Substitutions in a nanobody against archaeal ribosomal protein L23

The starting design is a nanobody that sits against the archaeal 50S ribosomal protein L23 mainly through CDR2, with help from the other two loops and the framework. No experiment stands behind the structures or binding calls here; all are computed predictions. Numbering runs sequentially along each chain, not by an antibody scheme.

Target sequence: MLPKIVASKKQSTSLSKRQIIVSIKNTEKAVRQLEGQNILTFIIDNKAKKENMKNILIKEFKAEPIKITIEINRQGKKIARVKLKDVDAARNLAMKFGIV

Starting nanobody: QVQLQESGGGLVQAGGSLRLSCAASGSSIKDYWAGWYRQAPGKQREFVAISMTLAIIYAGSVKGRFTISRDNAKNTVYLQMNSLEPEDTAVYYCNVDRDGAQYWGQGTQVTVSA

Predicted complex (target, then binder):
């Protein structure tokens, strides 16, 4: 017999910092967008939203986004493309992470 | 000043696991980006994983096999390495970075035999 309806001990399943960004894409298309358009392309958690990405970009990466586009690809993975305001910001971040 | 000392490296067969530790002293690394890089013979040092304050990023070649974590109470960063492959053979370096001020450990050797 269940003792009672008690709020789950599990807090809201808000994403932890390690759960939001799954990886950064380094495909040929992603690299062309990075170098030509100042766009970083991420695979993000399926529960992640634009606001989660914006928060990380501003607070962690110190990078202001102009535009964040989110789509779901054929494999069900959530893709975030982020155009950054400062010139070459995307390339500089990619260099720090050894992607380019 | 931050001083870093890696440990946990060694020889392991392909498919095996190792857990690297990076003990920091001198100052708390709570507010630092903390990460792992590796260098195989004849290659440039490459990014493996980084734990930032709001995000964790892995290199594509280790995603799903390696897990970075930290214990701020012990001022220590970990790298759990599973499903190891011979291509993972390298000296692994711990790094912390705050606003461009970087500190590096001396490295620990990981060797994965076929």
């Amino acid at each position: 017999m269940l003792p009672k309806i008690v709020a789950s001990k599990k807090q809201s399943t808000s994403l932890s910092k390690r759960q939001i960004i799954v990886s950064i894409k380094n495909t040929e298309k992603a690299v062309r967008q990075l170098e030509g358009q100042n766009i970083l392309t991420f695979i993000i958690d399926n529960k992640a939203k634009k606001e989660n990405m914006k928060n990380i970009l501003i607070k962690e990466f110190k990078a202001e986004p102009i535009k964040i586009t989110i789509e779901i690809n054929r494999q069900g993975k959530k893709i975030a493309r982020v155009k950054l305001k400062d010139v070459d910001a995307a390339r500089n971040l990619a260099m720090k992470f050894g992607i380019v | 000043q931050v001083q870093l000392q890696e440990s946990g490296g060694g020889l392991v067969q392909a498919g095996g696991s190792l857990r690297l530790s990076c003990a920091a002293s001198g100052s708390s690394i709570k507010d630092y980006w903390a990460g792992w890089y590796r260098q195989a013979p004849g290659k440039q040092r490459e990014f493996v994983a980084i734990s930032m304050t709001l995000a964790i990023i892995y290199a594509g070649s280790v995603k799903g096999r390696f897990t970075i974590s930290r214990d701020n109470a012990k001022n220590t960063v970990y790298l759990q390495m599973n499903s190891l492959e011979p291509e993972d053979t390298a000296v692994y370096y711990c790094n912390v970075d705050r606003d461009g001020a970087q500190y590096w450990g001396q490295g620990t050797q990981v060797t994965v035999s076929a």

Binder W33, F47, I50, M52 and I57 gather around the ring of target F97, on a helix. Target E60, also helical, hydrogen-bonds with binder W33, T53 and L54. Binder I56 lies against target R18, and binder D97 forms a salt bridge with target K96, while binder R70 sits near the like charge of target K17. Each mutant is made from and compared with the parent, meaning the best design so far.

The first mutant is W33->I, in CDR1, and predicted binding is diminished. The tryptophan hydrogen-bonds to target E60 and rests against E60, K96 and F97. Isoleucine has neither the broad ring nor its NH donor, which may be why the mutant cannot be placed reliably on the target.

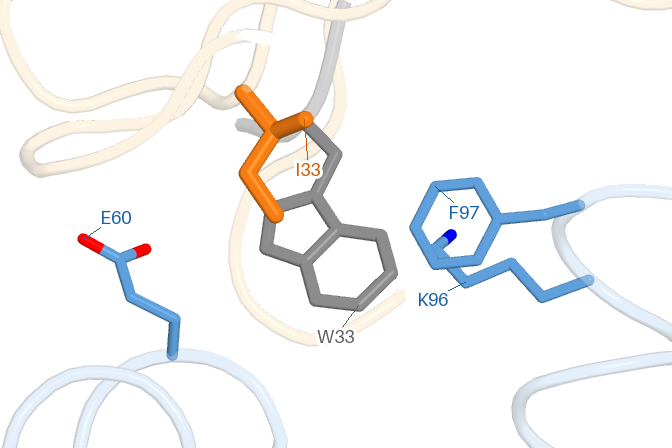
W33->I beside target E60, K96 and F97, with the old side chain gray, the new one orange and target residues blue. These views use one predicted model apiece and draw its polar contacts as dashes; a bond that most other predictions lack is treated as absent in the text.

For I56->L with D97->W, the computed call is weaker binding than the parent's. The isoleucine against target R18 changes its branching, and the CDR3 acid paired with target K96 becomes a bulky aromatic. No dependable pose emerges, and the two effects cannot be separated.

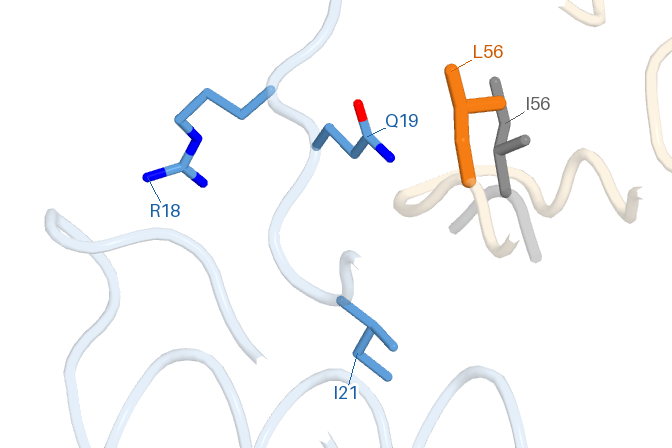
I56->L with target R18, Q19 and I21.

With L54->I and I57->M, both in CDR2, the nanobody is expected to bind much as before. Binder I54 keeps contact with target E60 and trades target K59 for target I56, though its backbone hydrogen bond to E60 is gone. Methionine covers the same target residues as the isoleucine it replaces, I21, I24 and F97. These hydrophobic exchanges seem tolerated together, but neither is carried forward.

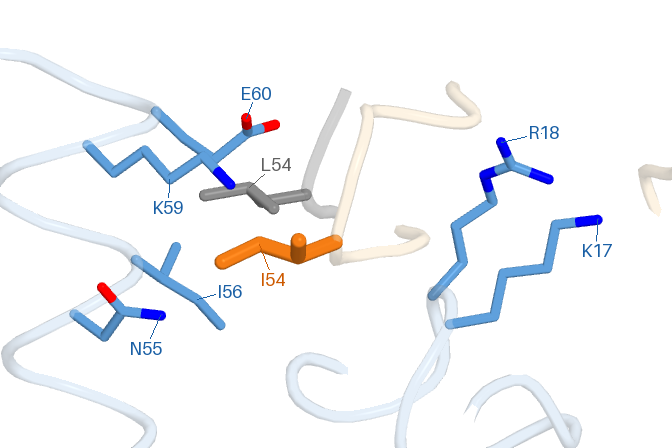
L54->I among target K17, R18, N55, I56, K59 and E60.

The next mutant combines I56->T and D97->E, and predicted binding is preserved. Glutamate maintains the salt bridge to target K96. The smaller, more polar threonine leaves target R18 and only grazes I21, while binder M52 loses its contact with target E60. These losses apparently cost little in this pose, and the parent stays.

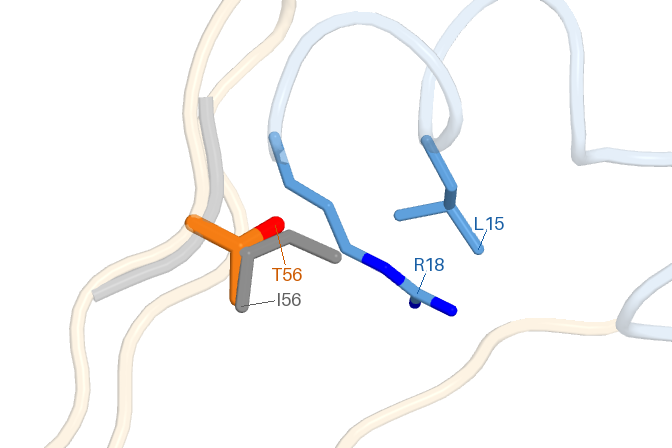
I56->T near target L15 and R18, with the old binder laid onto the new pose.

For Q102->D, in CDR3, the computed call is essentially unchanged. Neither side chain holds a lasting contact with the target, so the added charge has no evident partner. Binder A55 comes away from target I56 without apparent penalty. The substitution is not kept.

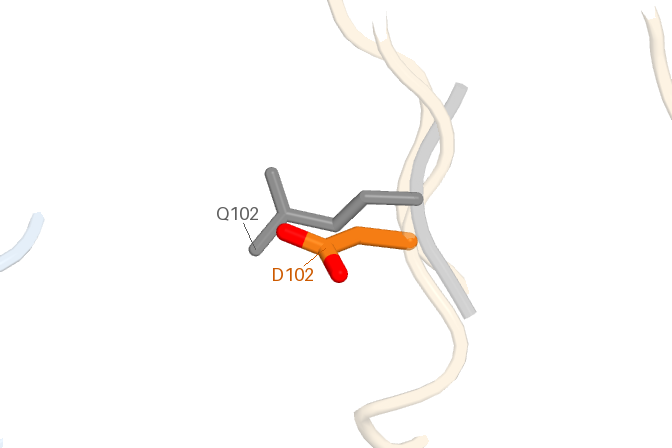
Q102->D, with no target residue near enough to draw.

With T53->Q and Q102->N, the nanobody is predicted to bind far more avidly, and this mutant becomes the parent. Q53 keeps the backbone hydrogen bond to target E60 but gives up the one from the threonine side chain. N102 still has no steady contact.

The pose shifts, however. Binder W33 now bonds to the backbone of target E60 instead of its side chain, and binder L54 gains a main-chain hydrogen bond with target I20 and packing against target I56. Binder M52 leaves target F61, and binder K63 leaves target V22. A better seating of CDR2 plausibly explains the gain. Position 53 is nearer to these changes, but neither substitution is tested alone, so the credit belongs to the pair.

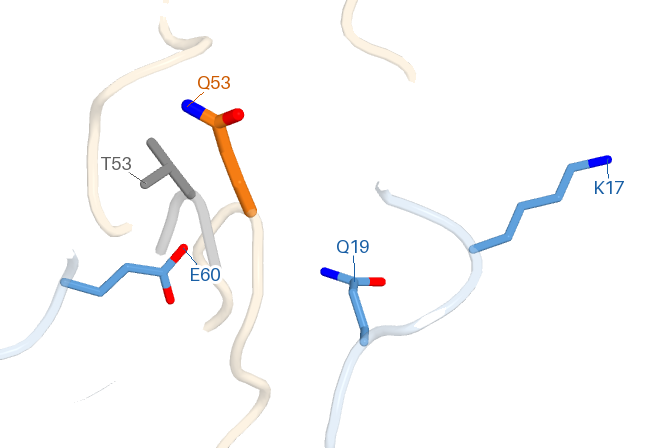
T53->Q with target K17, Q19 and E60.

In the mutant carrying W33->F and Y58->F, predicted binding is greatly diminished. In the parent, W33 bonds to the backbone of target E60 and lies against E60, F61 and F97, while binder Y58 rests on target I21 and pairs its backbone with V22. Phenylalanine keeps both sites aromatic but removes the indole NH and the tyrosine hydroxyl, and no reliable pose results. Losing the indole is a reasonable suspect given W33->I, though position 58 may contribute.

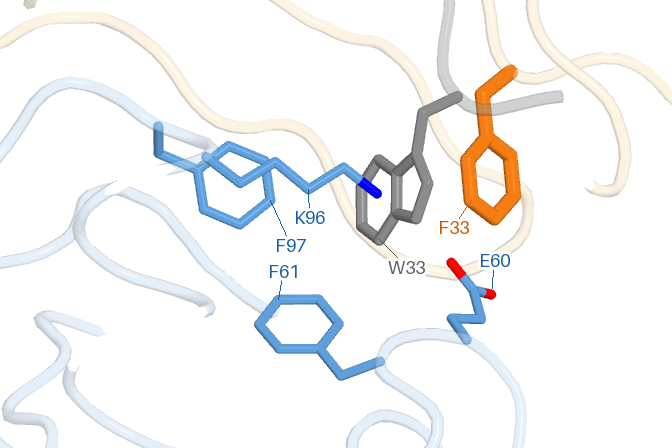
W33->F with target E60, F61, K96 and F97.

For D99->E, in CDR3, computed binding is about level with the parent's. Either acid only brushes target K62, so the extra methylene seems to buy no useful reach. D99 stays.

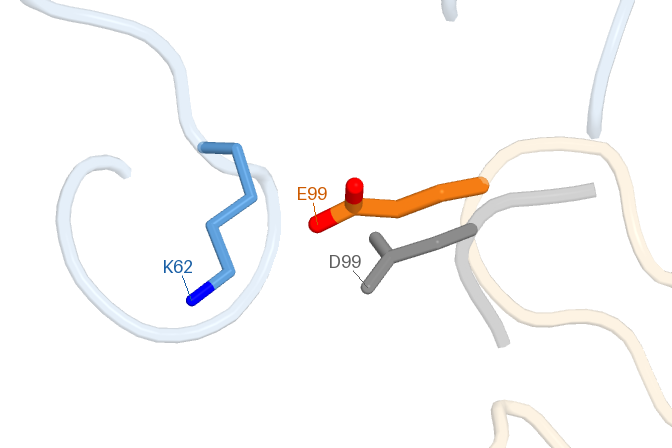
D99->E beside target K62.

With M52->A and Q53->E, the nanobody is expected to bind far less avidly. Methionine leans on target E60 and makes a backbone hydrogen bond to target Q19; alanine loses that bond and scarcely reaches E60. Binder E53 retains its backbone bond to target E60 but brings one carboxylate close to another. Lost packing and charge repulsion could each contribute.

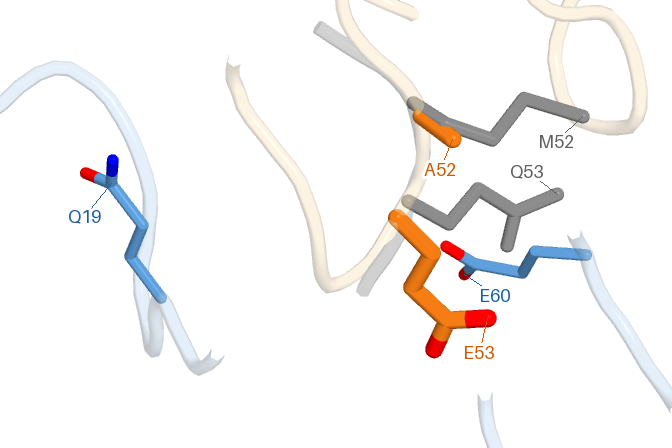
M52->A and Q53->E with target Q19 and E60.

In the I57->V mutant, predicted binding is enhanced, making it the new parent. Valine meets the same hydrophobic patch as isoleucine, target V22, F61 and F97, and binder L54 gains a contact with target K17. The shorter side chain may let CDR2 settle a little differently, but the contacts at position 57 do not themselves explain the gain.

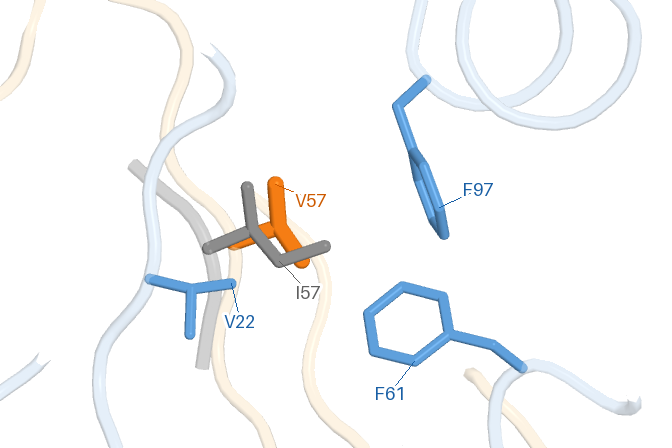
I57->V against target V22, F61 and F97.

For Q53->N with I56->V, the computed call is weakened binding. Each side chain is a carbon shorter. N53 loses the backbone bond to target E60 and only skims Q19 and E60. Binder V56 keeps the main-chain pairing with target I20 and V22 and the contact with Q19, but no longer covers I21. Binder S51 and M52 also lose their hydrogen bonds to target Q19, and binder L54 leaves target K17, suggesting a general loosening of CDR2.

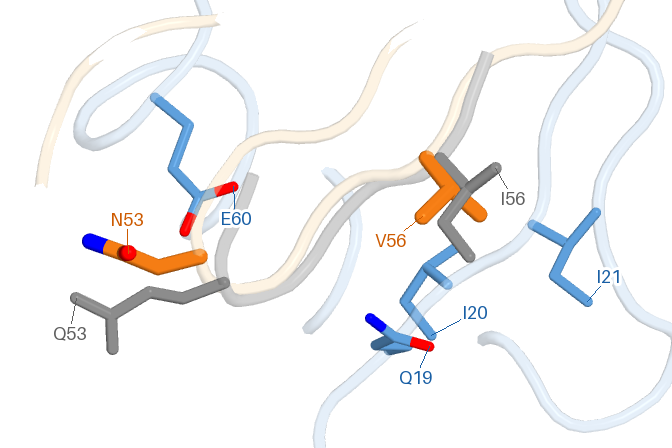
Q53->N and I56->V with target Q19, I20, I21 and E60.

With I56->M, the nanobody is predicted to bind much less avidly. The isoleucine lies across target Q19 and I21 while its backbone pairs with I20 and V22. With methionine the pose shifts, this position retains only a glancing contact with I21, and binder S51 and M52 lose their bonds to target Q19. Beta-branched residues favor an extended backbone, so an unbranched chain may support this pairing poorly. That fits the earlier leucine and threonine mutants, although both come from the starting design and carry a second substitution.

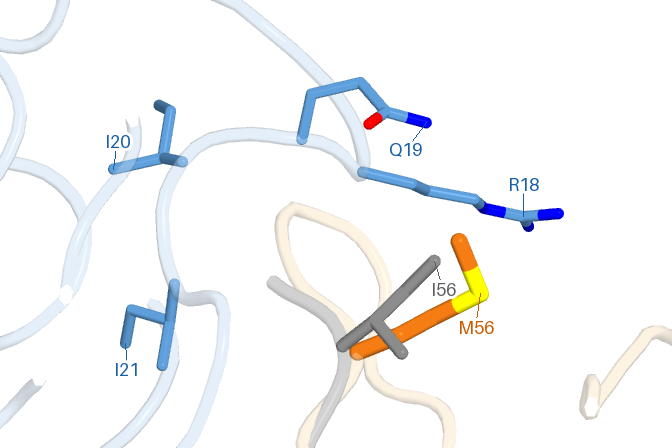
I56->M with target R18, Q19, I20 and I21.

The next mutant pairs W33->L with D97->R, and predicted binding is sharply diminished. Leucine cannot supply the indole's hydrogen bond to the backbone of target E60, and offers less surface to target E60, F61 and K96. Arginine puts a positive charge where aspartate pairs with K96. Either could hurt, and there is no trustworthy pose to help distinguish them.

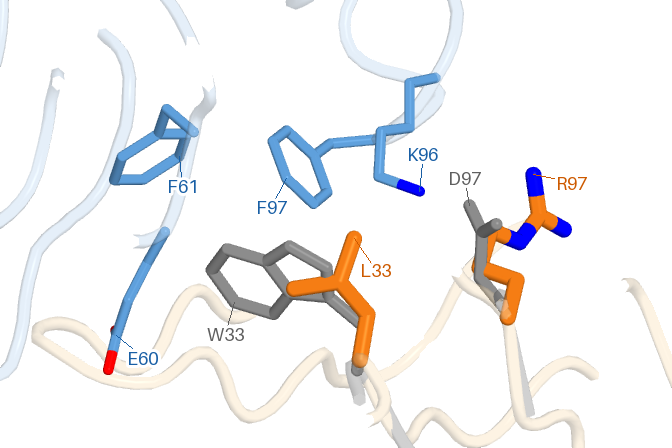
W33->L and D97->R with target E60, F61, K96 and F97, the mutant laid onto the parent's pose.

For V57->I with D97->Q, the computed call is improved binding, and both are carried forward. The restored isoleucine contacts target V22, F61 and F97, as valine does. Glutamine gives up the salt bridge and only lightly touches target K96 and F97, and binder W33 also leaves K96. The framework contacts rearrange: binder Y37 moves its hydrogen bond from the backbone of target K96 to that of F97 and lies against F97, while binder F47 moves from target F97 to I99.

This mutant differs from the earlier T53->Q, Q102->N parent only by D97->Q, and it outranks the design that displaced that parent. That points to the glutamine, perhaps because releasing target K96 lets the framework fit the end of the helix better.

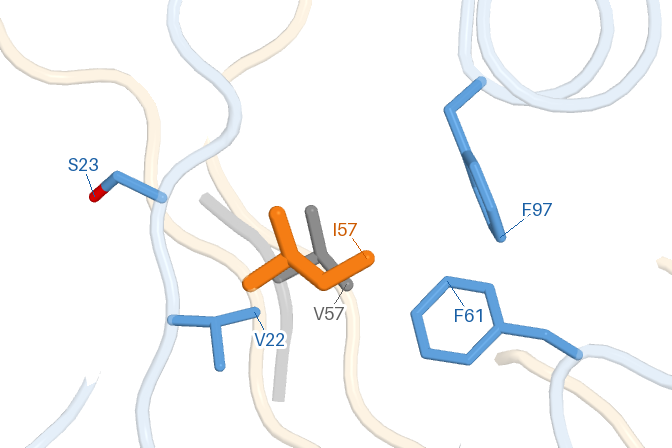
V57->I with target V22, S23, F61 and F97.

In the A55->E mutant, predicted binding is greatly diminished. The alanine's backbone hydrogen-bonds to target E60, so glutamate probably brings both bulk and negative charge too close to that acid. The mutant has no convincing pose in which to check this.

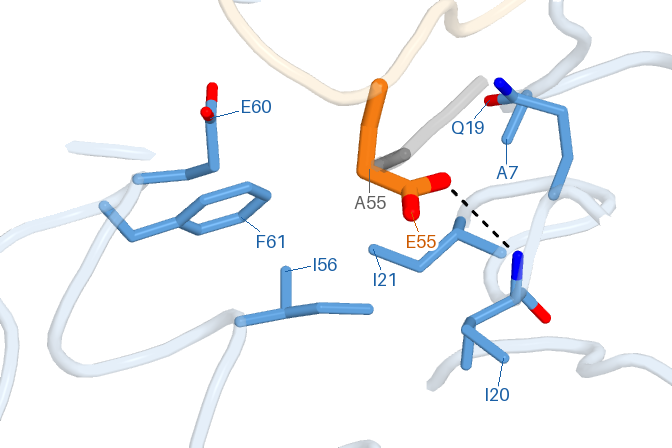
A55->E among target A7, Q19, I20, I21, I56, E60 and F61.

For S51->H with A55->K, computed binding is much weaker than the parent's. Serine sits at the fringe of target Q19, and alanine makes its backbone bond to target E60. Lysine might seem a natural partner for that acid, yet the complex cannot be modelled with confidence. Crowding would fit both replacements of A55, although here the histidine could also be responsible.

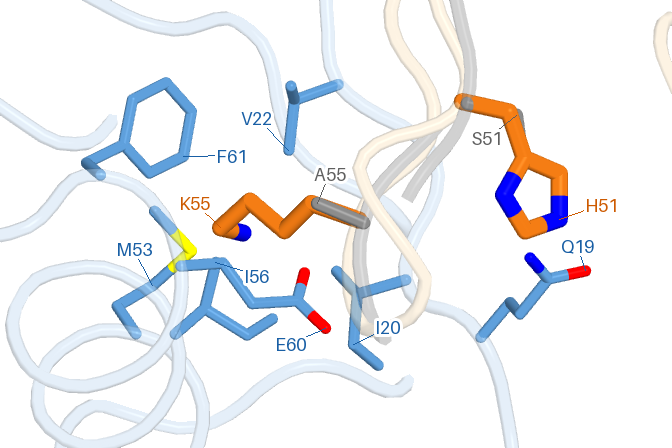
S51->H and A55->K with target Q19, I20, V22, M53, I56, E60 and F61, the mutant laid onto the parent's pose.

With Q53->I, the nanobody is expected to bind far less avidly. The glutamine's hydrogen bond to target E60 comes from its backbone, which isoleucine could in principle supply too, so the contacts do not explain why the pose becomes uncertain. A branched, nonpolar side chain may suit this turn and its polar surroundings poorly.

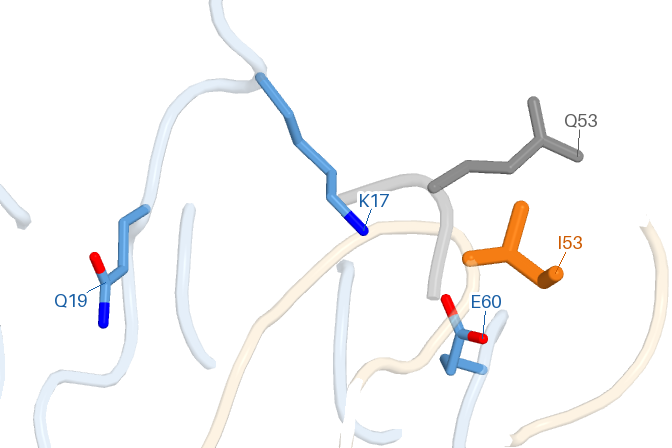
Q53->I with target K17, Q19 and E60.

In the S51->N mutant, predicted binding is severely diminished. Serine makes only slight contact with target Q19, yet with asparagine no well-defined pose remains. That contact hardly accounts for so large a loss. Since the histidine mutant also fares badly, CDR2 may need a small residue here to hold its shape.

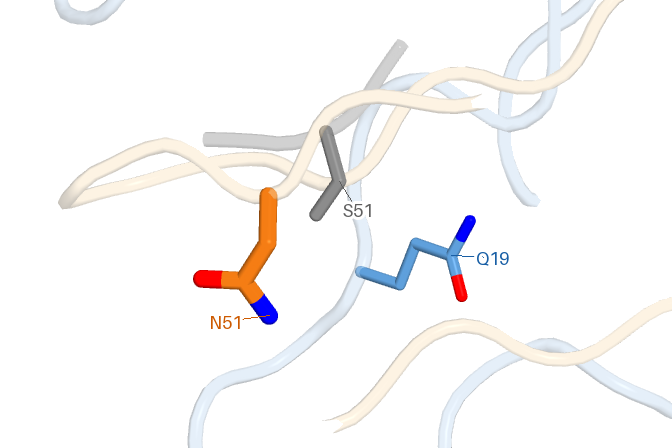
S51->N beside target Q19.

The best design carries T53->Q, D97->Q and Q102->N, with position 57 back at isoleucine. It is predicted to bind far better than the start, and its interface is modelled with moderate confidence.

Final nanobody: QVQLQESGGGLVQAGGSLRLSCAASGSSIKDYWAGWYRQAPGKQREFVAISMQLAIIYAGSVKGRFTISRDNAKNTVYLQMNSLEPEDTAVYYCNVQRDGANYWGQGTQVTVSA

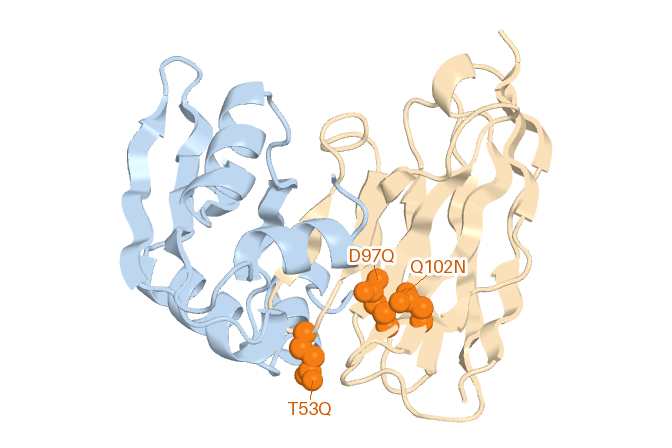
The whole final complex, with the target pale blue, the binder pale orange and the side chains that differ from the start as orange spheres.

The predictions favor a binder that pairs CDR2 with the target's strand, linking the backbones of binder L54, I56 and Y58 to target I20 and V22. Isoleucine suits binder position 56, where it also covers target Q19 and I21. Target E60 is held by the backbone of binder residues 53 to 55, and the best designs have a neutral glutamine at 53, methionine at 52 and small residues at 51 and 55.

Around target F61 and F97, the predictions favor tryptophan at binder position 33 and isoleucine or valine at 57, supported by binder Y37 and I50, with binder F47 on target I99. The salt bridge to target K96 appears dispensable, with glutamine preferred at binder position 97. The substitutions to avoid in the binder are smaller hydrophobics at 33, larger side chains at 51 or 55, acids next to target E60, isoleucine at 53 and methionine at 56.